How does a protein take hold of a surface where charged and oily groups lie side by side? Charges give up their water reluctantly, while hydrocarbon prefers to be covered, and a binder has to accommodate both. That is the problem posed by our target, a pyridoxamine 5'-phosphate oxidase family protein from Microbacteriaceae. Our binder is a nanobody. Every structure and outcome here is a computed prediction, untested by experiment.

Here is the target: MNDQTPVSMLGEDACWERLSRVSIGRLAMSVGGRPDIFPISYVVDGLTIIIRTNPGDKLVELTINDQVALEIDHYDDAEAWSVVVKGTAAQLQRGVDIELAERLALTTLIPISTEVFVRITPEQVYGRTFDLTAERPEPV

And here is the starting nanobody: EVQLVESGGGLVQPGRSLTLSCAASGFILRFYHLGWYRQAPGKQRELVAAIYNDVTDYADSVKGRFTISRDNAKNSIYLQMNSLRPEDTALYYCAAGRSFGDFDYWGQGTQVTVSS

Numbering runs sequentially along each chain, without an antibody scheme. We compare each mutant with the baseline, the best design so far.

## Mutant 1: I28L

We begin in CDR1 with I28L, and the modelled interface deteriorates. The binder's Ile28 rests against the target's Asp13. Leucine is just as oily but branches farther from the backbone, so shape may matter here. The mutant cannot be placed reliably on the target, which leaves that an inference.

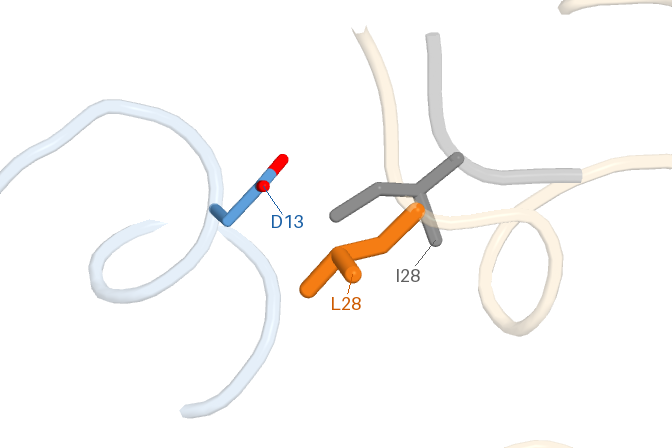
I28L beside target Asp13, with the old side chain in gray, the new one in orange and the target in blue. Throughout, dashed lines are the polar contacts of just the one model drawn; the text counts only contacts that most of the models share.

## Mutant 2: F31Y

F31Y, also in CDR1, is disfavored by the calculation. The binder's Phe31 lies against the target's Asp13, Trp16 and Leu47. Tyrosine keeps the ring and adds a hydroxyl, which may lack room or a partner, though no dependable arrangement emerges to show it.

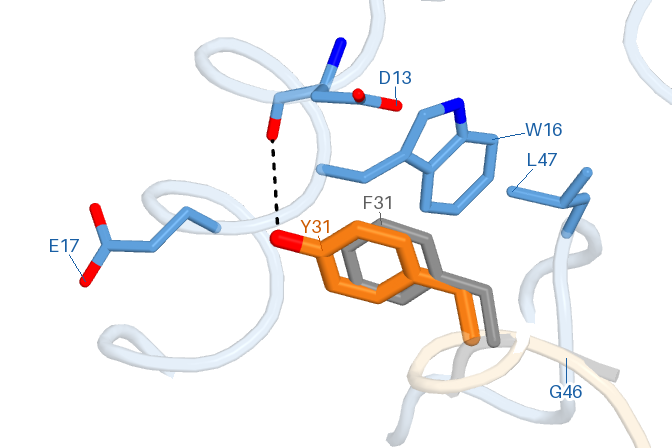
F31Y with target Asp13, Trp16, Glu17 and Leu47.

## Mutant 3: R30Q and H33R

With R30Q and H33R together in CDR1, the modelled interface gets worse. The binder's Arg30 forms a salt bridge with target Glu17, and its His33 hydrogen-bonds to target Asp45. Glutamine gives up the charge, and arginine puts a long chain where a compact ring sat. Either could hurt, and the mutant's position is too uncertain to say which.

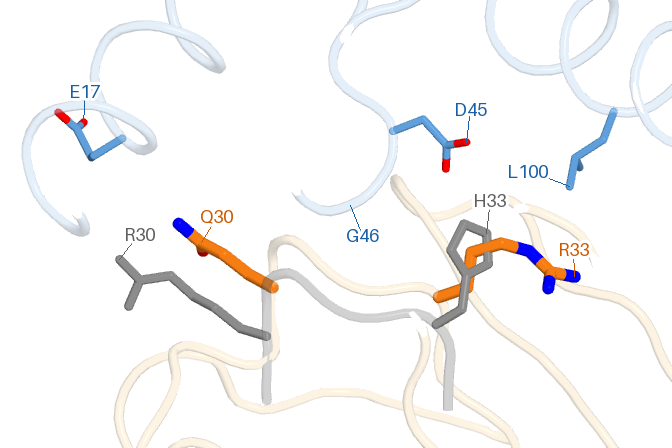
R30Q and H33R with target Glu17, Asp45, Gly46 and Leu100.

## Mutant 4: S99T

Moving to CDR3, we find that the calculation disfavors S99T. The binder's Ser99 only grazes the target's Asp45, Thr48 and Arg119, and the mutant has no trustworthy placement. Contacts therefore explain little, although threonine's extra methyl might crowd the loop.

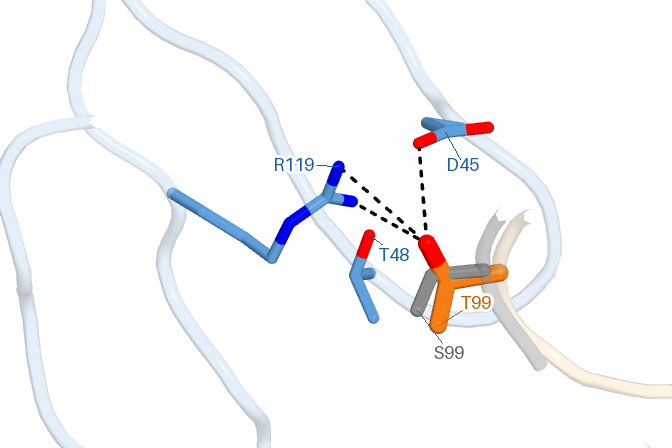
S99T with target Asp45, Thr48 and Arg119.

## Mutant 5: Y52I and F100Y

Pair Y52I in CDR2 with F100Y in CDR3, and the modelled interface deteriorates. The binder's Tyr52 hydrogen-bonds to the target backbone at Val44 and Gly46 and leans on Asp45, Gly46 and Leu104. Isoleucine's side chain cannot make those bonds. Meanwhile the binder's Phe100, which touches the oily target residues Val96 and Leu100, acquires a polar tip. Both are plausible costs, but the new contacts remain unresolved.

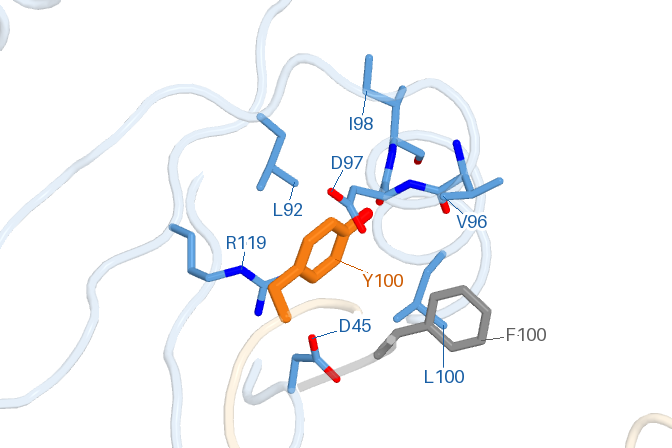
F100Y, with the mutant laid onto the baseline's pose, near target Val96, Asp97 and Leu100.

## Mutant 6: H33R and S99G

The combination of H33R and S99G is disfavored by the calculation. It removes the histidine that bonds to target Asp45, and glycine probably loosens CDR3. No convincing complex results. Histidine's replacement is shared with mutant 3, which makes it a suspect without isolating it.

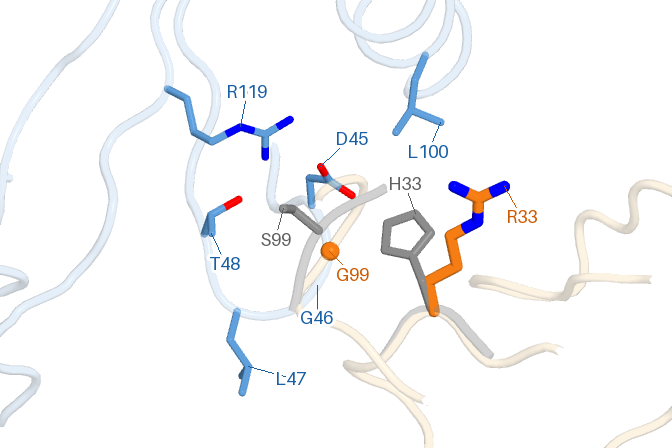
H33R and S99G, with the mutant laid onto the baseline's pose, near target Asp45, Thr48 and Arg119.

## Mutant 7: Y32D

Back in CDR1, Y32D makes the modelled interface worse. The binder's Tyr32 covers target Leu47. Aspartate is short and charged, presumably a poor cover for leucine, and it brings negative charge toward an acidic surface. Where this mutant would sit is unclear.

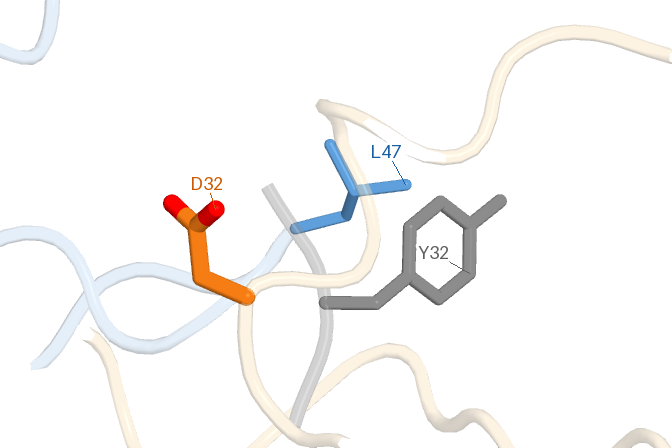
Y32D, with the mutant laid onto the baseline's pose, near target Leu47.

## Mutant 8: F31R and Y32R

Now take F31R with Y32R: the modelled interface improves greatly. Where Phe31 simply rested on target Asp13, Arg31 forms a salt bridge with it and lies along the target's Trp16, Glu17 and Leu47. The binder's Arg32 keeps the Leu47 contact that tyrosine made. Arginine seems to suit this mixed patch because it offers a hydrocarbon stem and a positive tip.

Elsewhere, the binder's Arg30 gains a salt bridge to target Asp13 and its Arg98 a hydrogen bond to the backbone of target Pro122, while its Tyr52 loses the bond to Val44. We cannot divide the credit from this comparison. Both replacements enter the baseline.

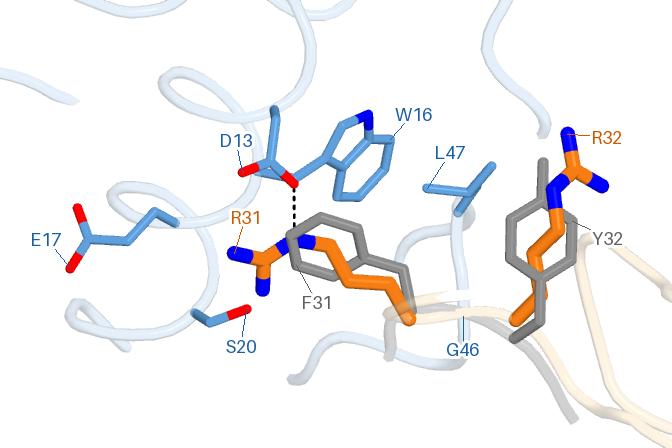
F31R and Y32R with target Asp13, Trp16, Glu17 and Leu47.

## Mutant 9: R30K

R30K is favored by the calculation and is carried forward. The binder's Lys30 preserves arginine's salt bridge to target Asp13 and also settles against that residue. Since the charge is unchanged, the benefit may come from the fit of a slimmer side chain.

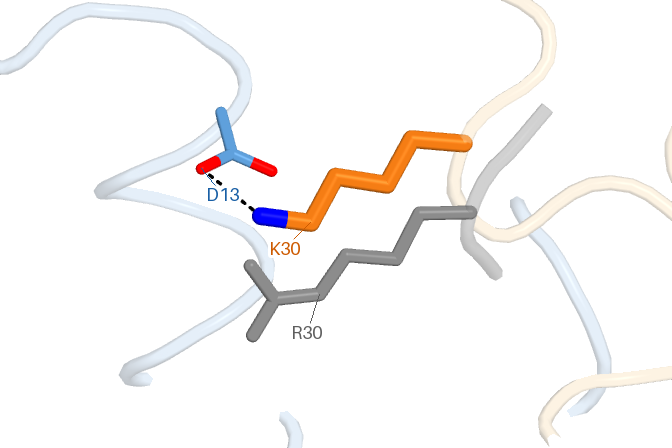
R30K with target Asp13.

## Mutant 10: R31F

When R31F restores the original ring, the modelled interface deteriorates sharply. Phenylalanine cannot reproduce Arg31's salt bridge to target Asp13, and the nanobody no longer finds a well-defined seat. This single replacement shows that the baseline depends on its Arg31, even with Lys30 and Arg32 supplying positive charge on either side.

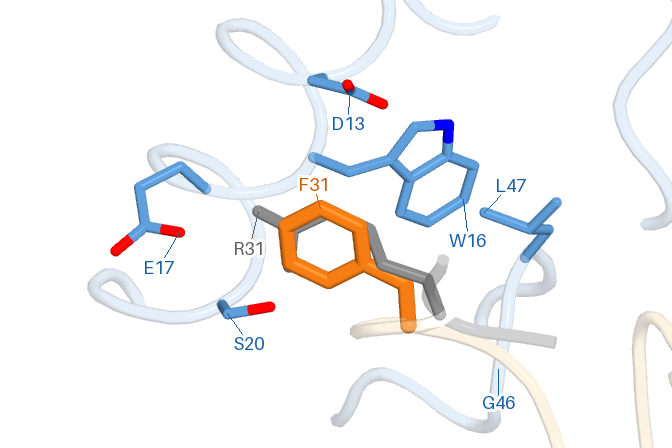
R31F with target Asp13, Trp16, Glu17 and Leu47.

## Mutant 11: R31P and S99R

The calculation strongly disfavors R31P combined with S99R. Proline lacks the charge and reach with which Arg31 engages target Asp13 and Trp16, and it constrains the backbone. The binder's Ser99, by now nestled against target Thr48 and Arg119, becomes a large cation beside another cation. The predicted geometry is unreliable, so either replacement or both may be responsible.

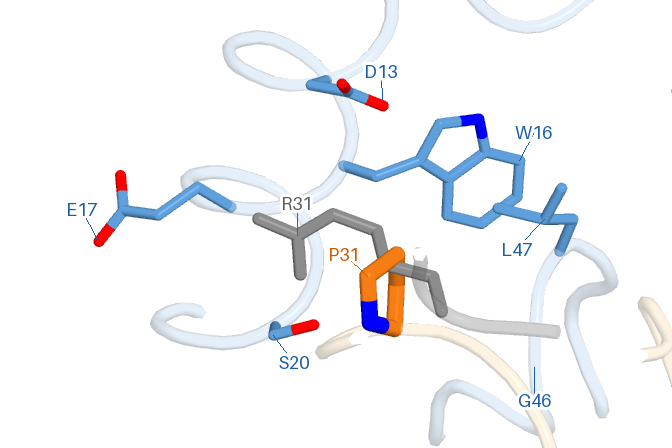
R31P with target Asp13, Trp16, Glu17 and Leu47.

## Mutant 12: G101S

With G101S in CDR3, the modelled interface improves, and serine joins the baseline. Its own contacts hardly explain why: glycine skims target Arg94, and serine only brushes Arg94, Asp97 and Arg119. Next door, however, the binder's Phe100 gains contact with the target's Asp45, Ile50 and Asp97. Serine is less flexible than glycine and may steady the loop so that the ring sits more snugly.

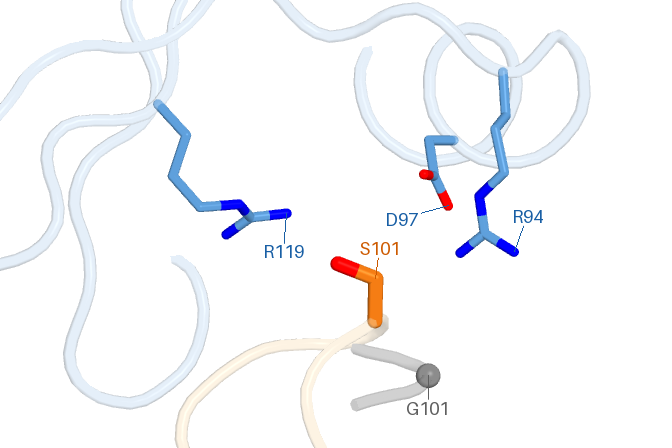
G101S with target Arg94, Asp97 and Arg119.

## Mutant 13: H33R

H33R on its own is disfavored by the calculation. Histidine's hydrogen bond to target Asp45 disappears, and arginine finds no lasting partner. The binder's Tyr52 now touches and hydrogen-bonds to Asp45, while its Arg31 loses contact with target Glu17. A positive charge near an acid is apparently not enough when the geometry does not fit.

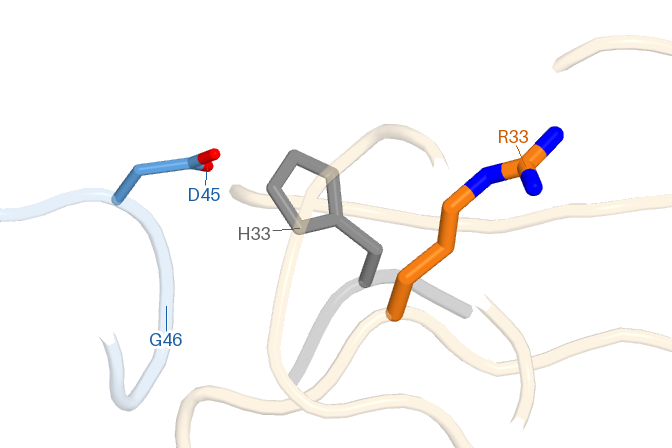
H33R with target Asp45 and Gly46.

## Mutant 14: K30L and R31Y

K30L with R31Y brings a large deterioration in the modelled interface. Both original side chains form salt bridges with target Asp13, and neither replacement carries a charge. Losing that pairing is the likely cause, although we have no credible model of the new contacts.

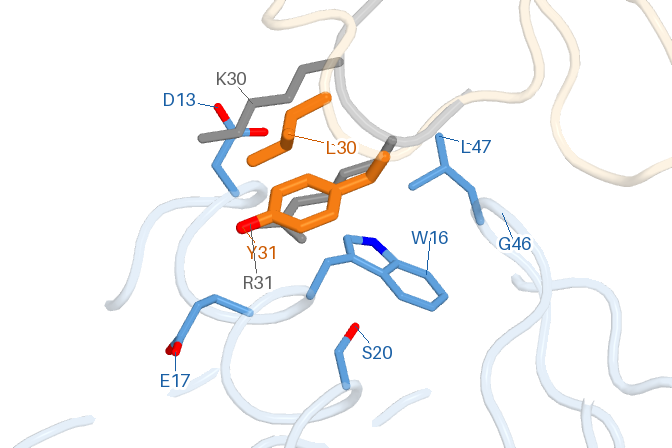
K30L and R31Y with target Asp13, Trp16, Glu17 and Leu47.

## Mutant 15: R31Y and F100Y

Together, R31Y and F100Y are heavily disfavored by the calculation. The first removes a charged partner of target Asp13. The second adds a hydroxyl to a ring surrounded by target residues including Ile50, Leu100, Ala101 and Leu104. The complex is poorly defined, and since losing Arg31 could suffice, we cannot judge the binder's Tyr100 separately.

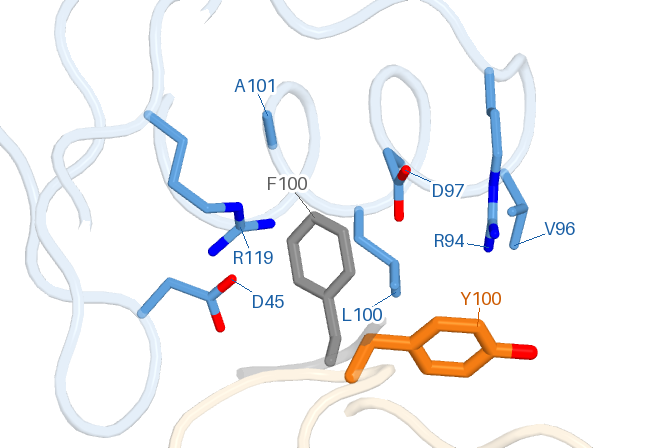
F100Y with target Asp45, Asp97, Leu100 and Ala101.

## Mutant 16: K30Y

After K30Y, the modelled interface is far worse. Lysine's salt bridge to target Asp13 is gone, and tyrosine makes no consistent contact. The binder's Arg31 gains a hydrogen bond to target Ser20, and its Val55 meets target Leu100 and Arg103. But its Phe100 loses a backbone hydrogen bond to target Asp45, along with packing against Asp45 and Ile50. This suggests that one replacement in CDR1 can shift the whole nanobody.

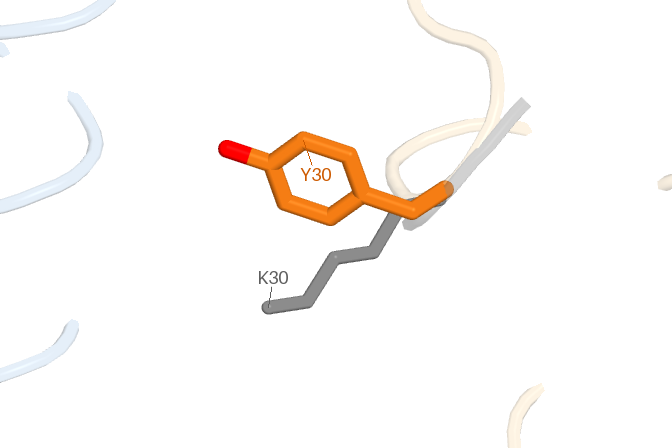
K30Y, with the old binder laid onto the new pose and no target residue close enough to draw.

## Mutant 17: F100L

The calculation disfavors F100L. The binder's Phe100 touches the target's Asp45, Ile50, Asp97, Leu100, Ala101 and Leu104, and its backbone bonds to Asp45. Leucine retains only the contact with target Leu100. The binder's Tyr52 gains packing on Asp45 and its Ser101 a hydrogen bond to target Arg94, without making up the difference. This hollow seems to need the breadth of a ring as well as its oiliness.

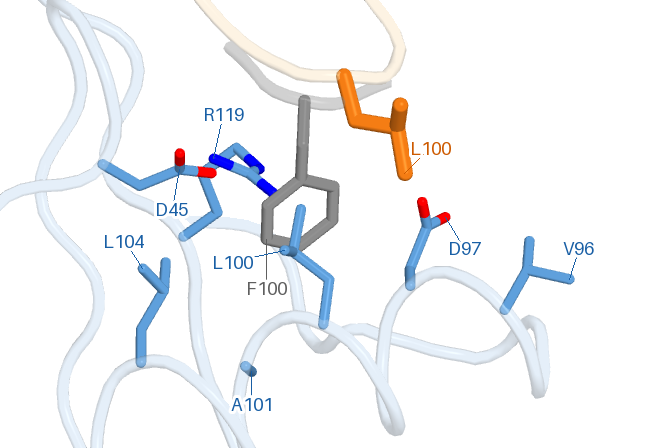
F100L with target Asp45, Asp97, Leu100, Ala101 and Leu104.

## What the predictions favor

The best design is mutant 12, which carries R30K, F31R, Y32R and G101S. Its interface is confidently modelled and is strongly favored over that of the start.

Here is its sequence: EVQLVESGGGLVQPGRSLTLSCAASGFILKRRHLGWYRQAPGKQRELVAAIYNDVTDYADSVKGRFTISRDNAKNSIYLQMNSLRPEDTALYYCAAGRSFSDFDYWGQGTQVTVSS

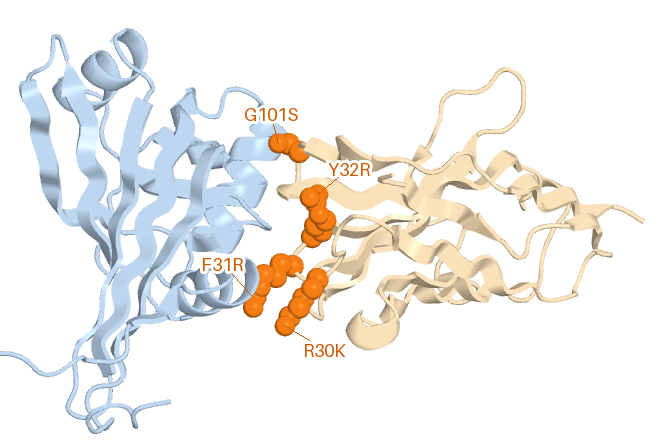
The whole final complex, with the target in pale blue, the binder in pale orange and side chains that differ from the start as orange spheres.

So what does this target want? In CDR1, the predictions favor positive side chains that reach the target's Asp13: lysine at binder position 30 and arginine at 31, which also lies along target Trp16, Glu17 and Leu47. Position 32 appears to need enough length to cover Leu47. Arginine does so, though its advantage over tyrosine is never isolated.

In the middle of the site, the favored design relies on hydrogen bonds: binder His33 to target Asp45, binder Tyr52 to the backbone of target Gly46, and binder Arg98 to target Leu47, backbone to backbone. In CDR3, the predictions favor phenylalanine at 100 for the largely oily hollow, with serine beside it at 101.

They argue against trading away the charges at binder positions 30 and 31, placing aspartate at 32, lengthening His33 to arginine or shrinking Phe100 to leucine. Even the conservative I28L and S99T are disfavored. What the calculation rewards is positive charge where it can reach an acid, with a close fit of shape around it.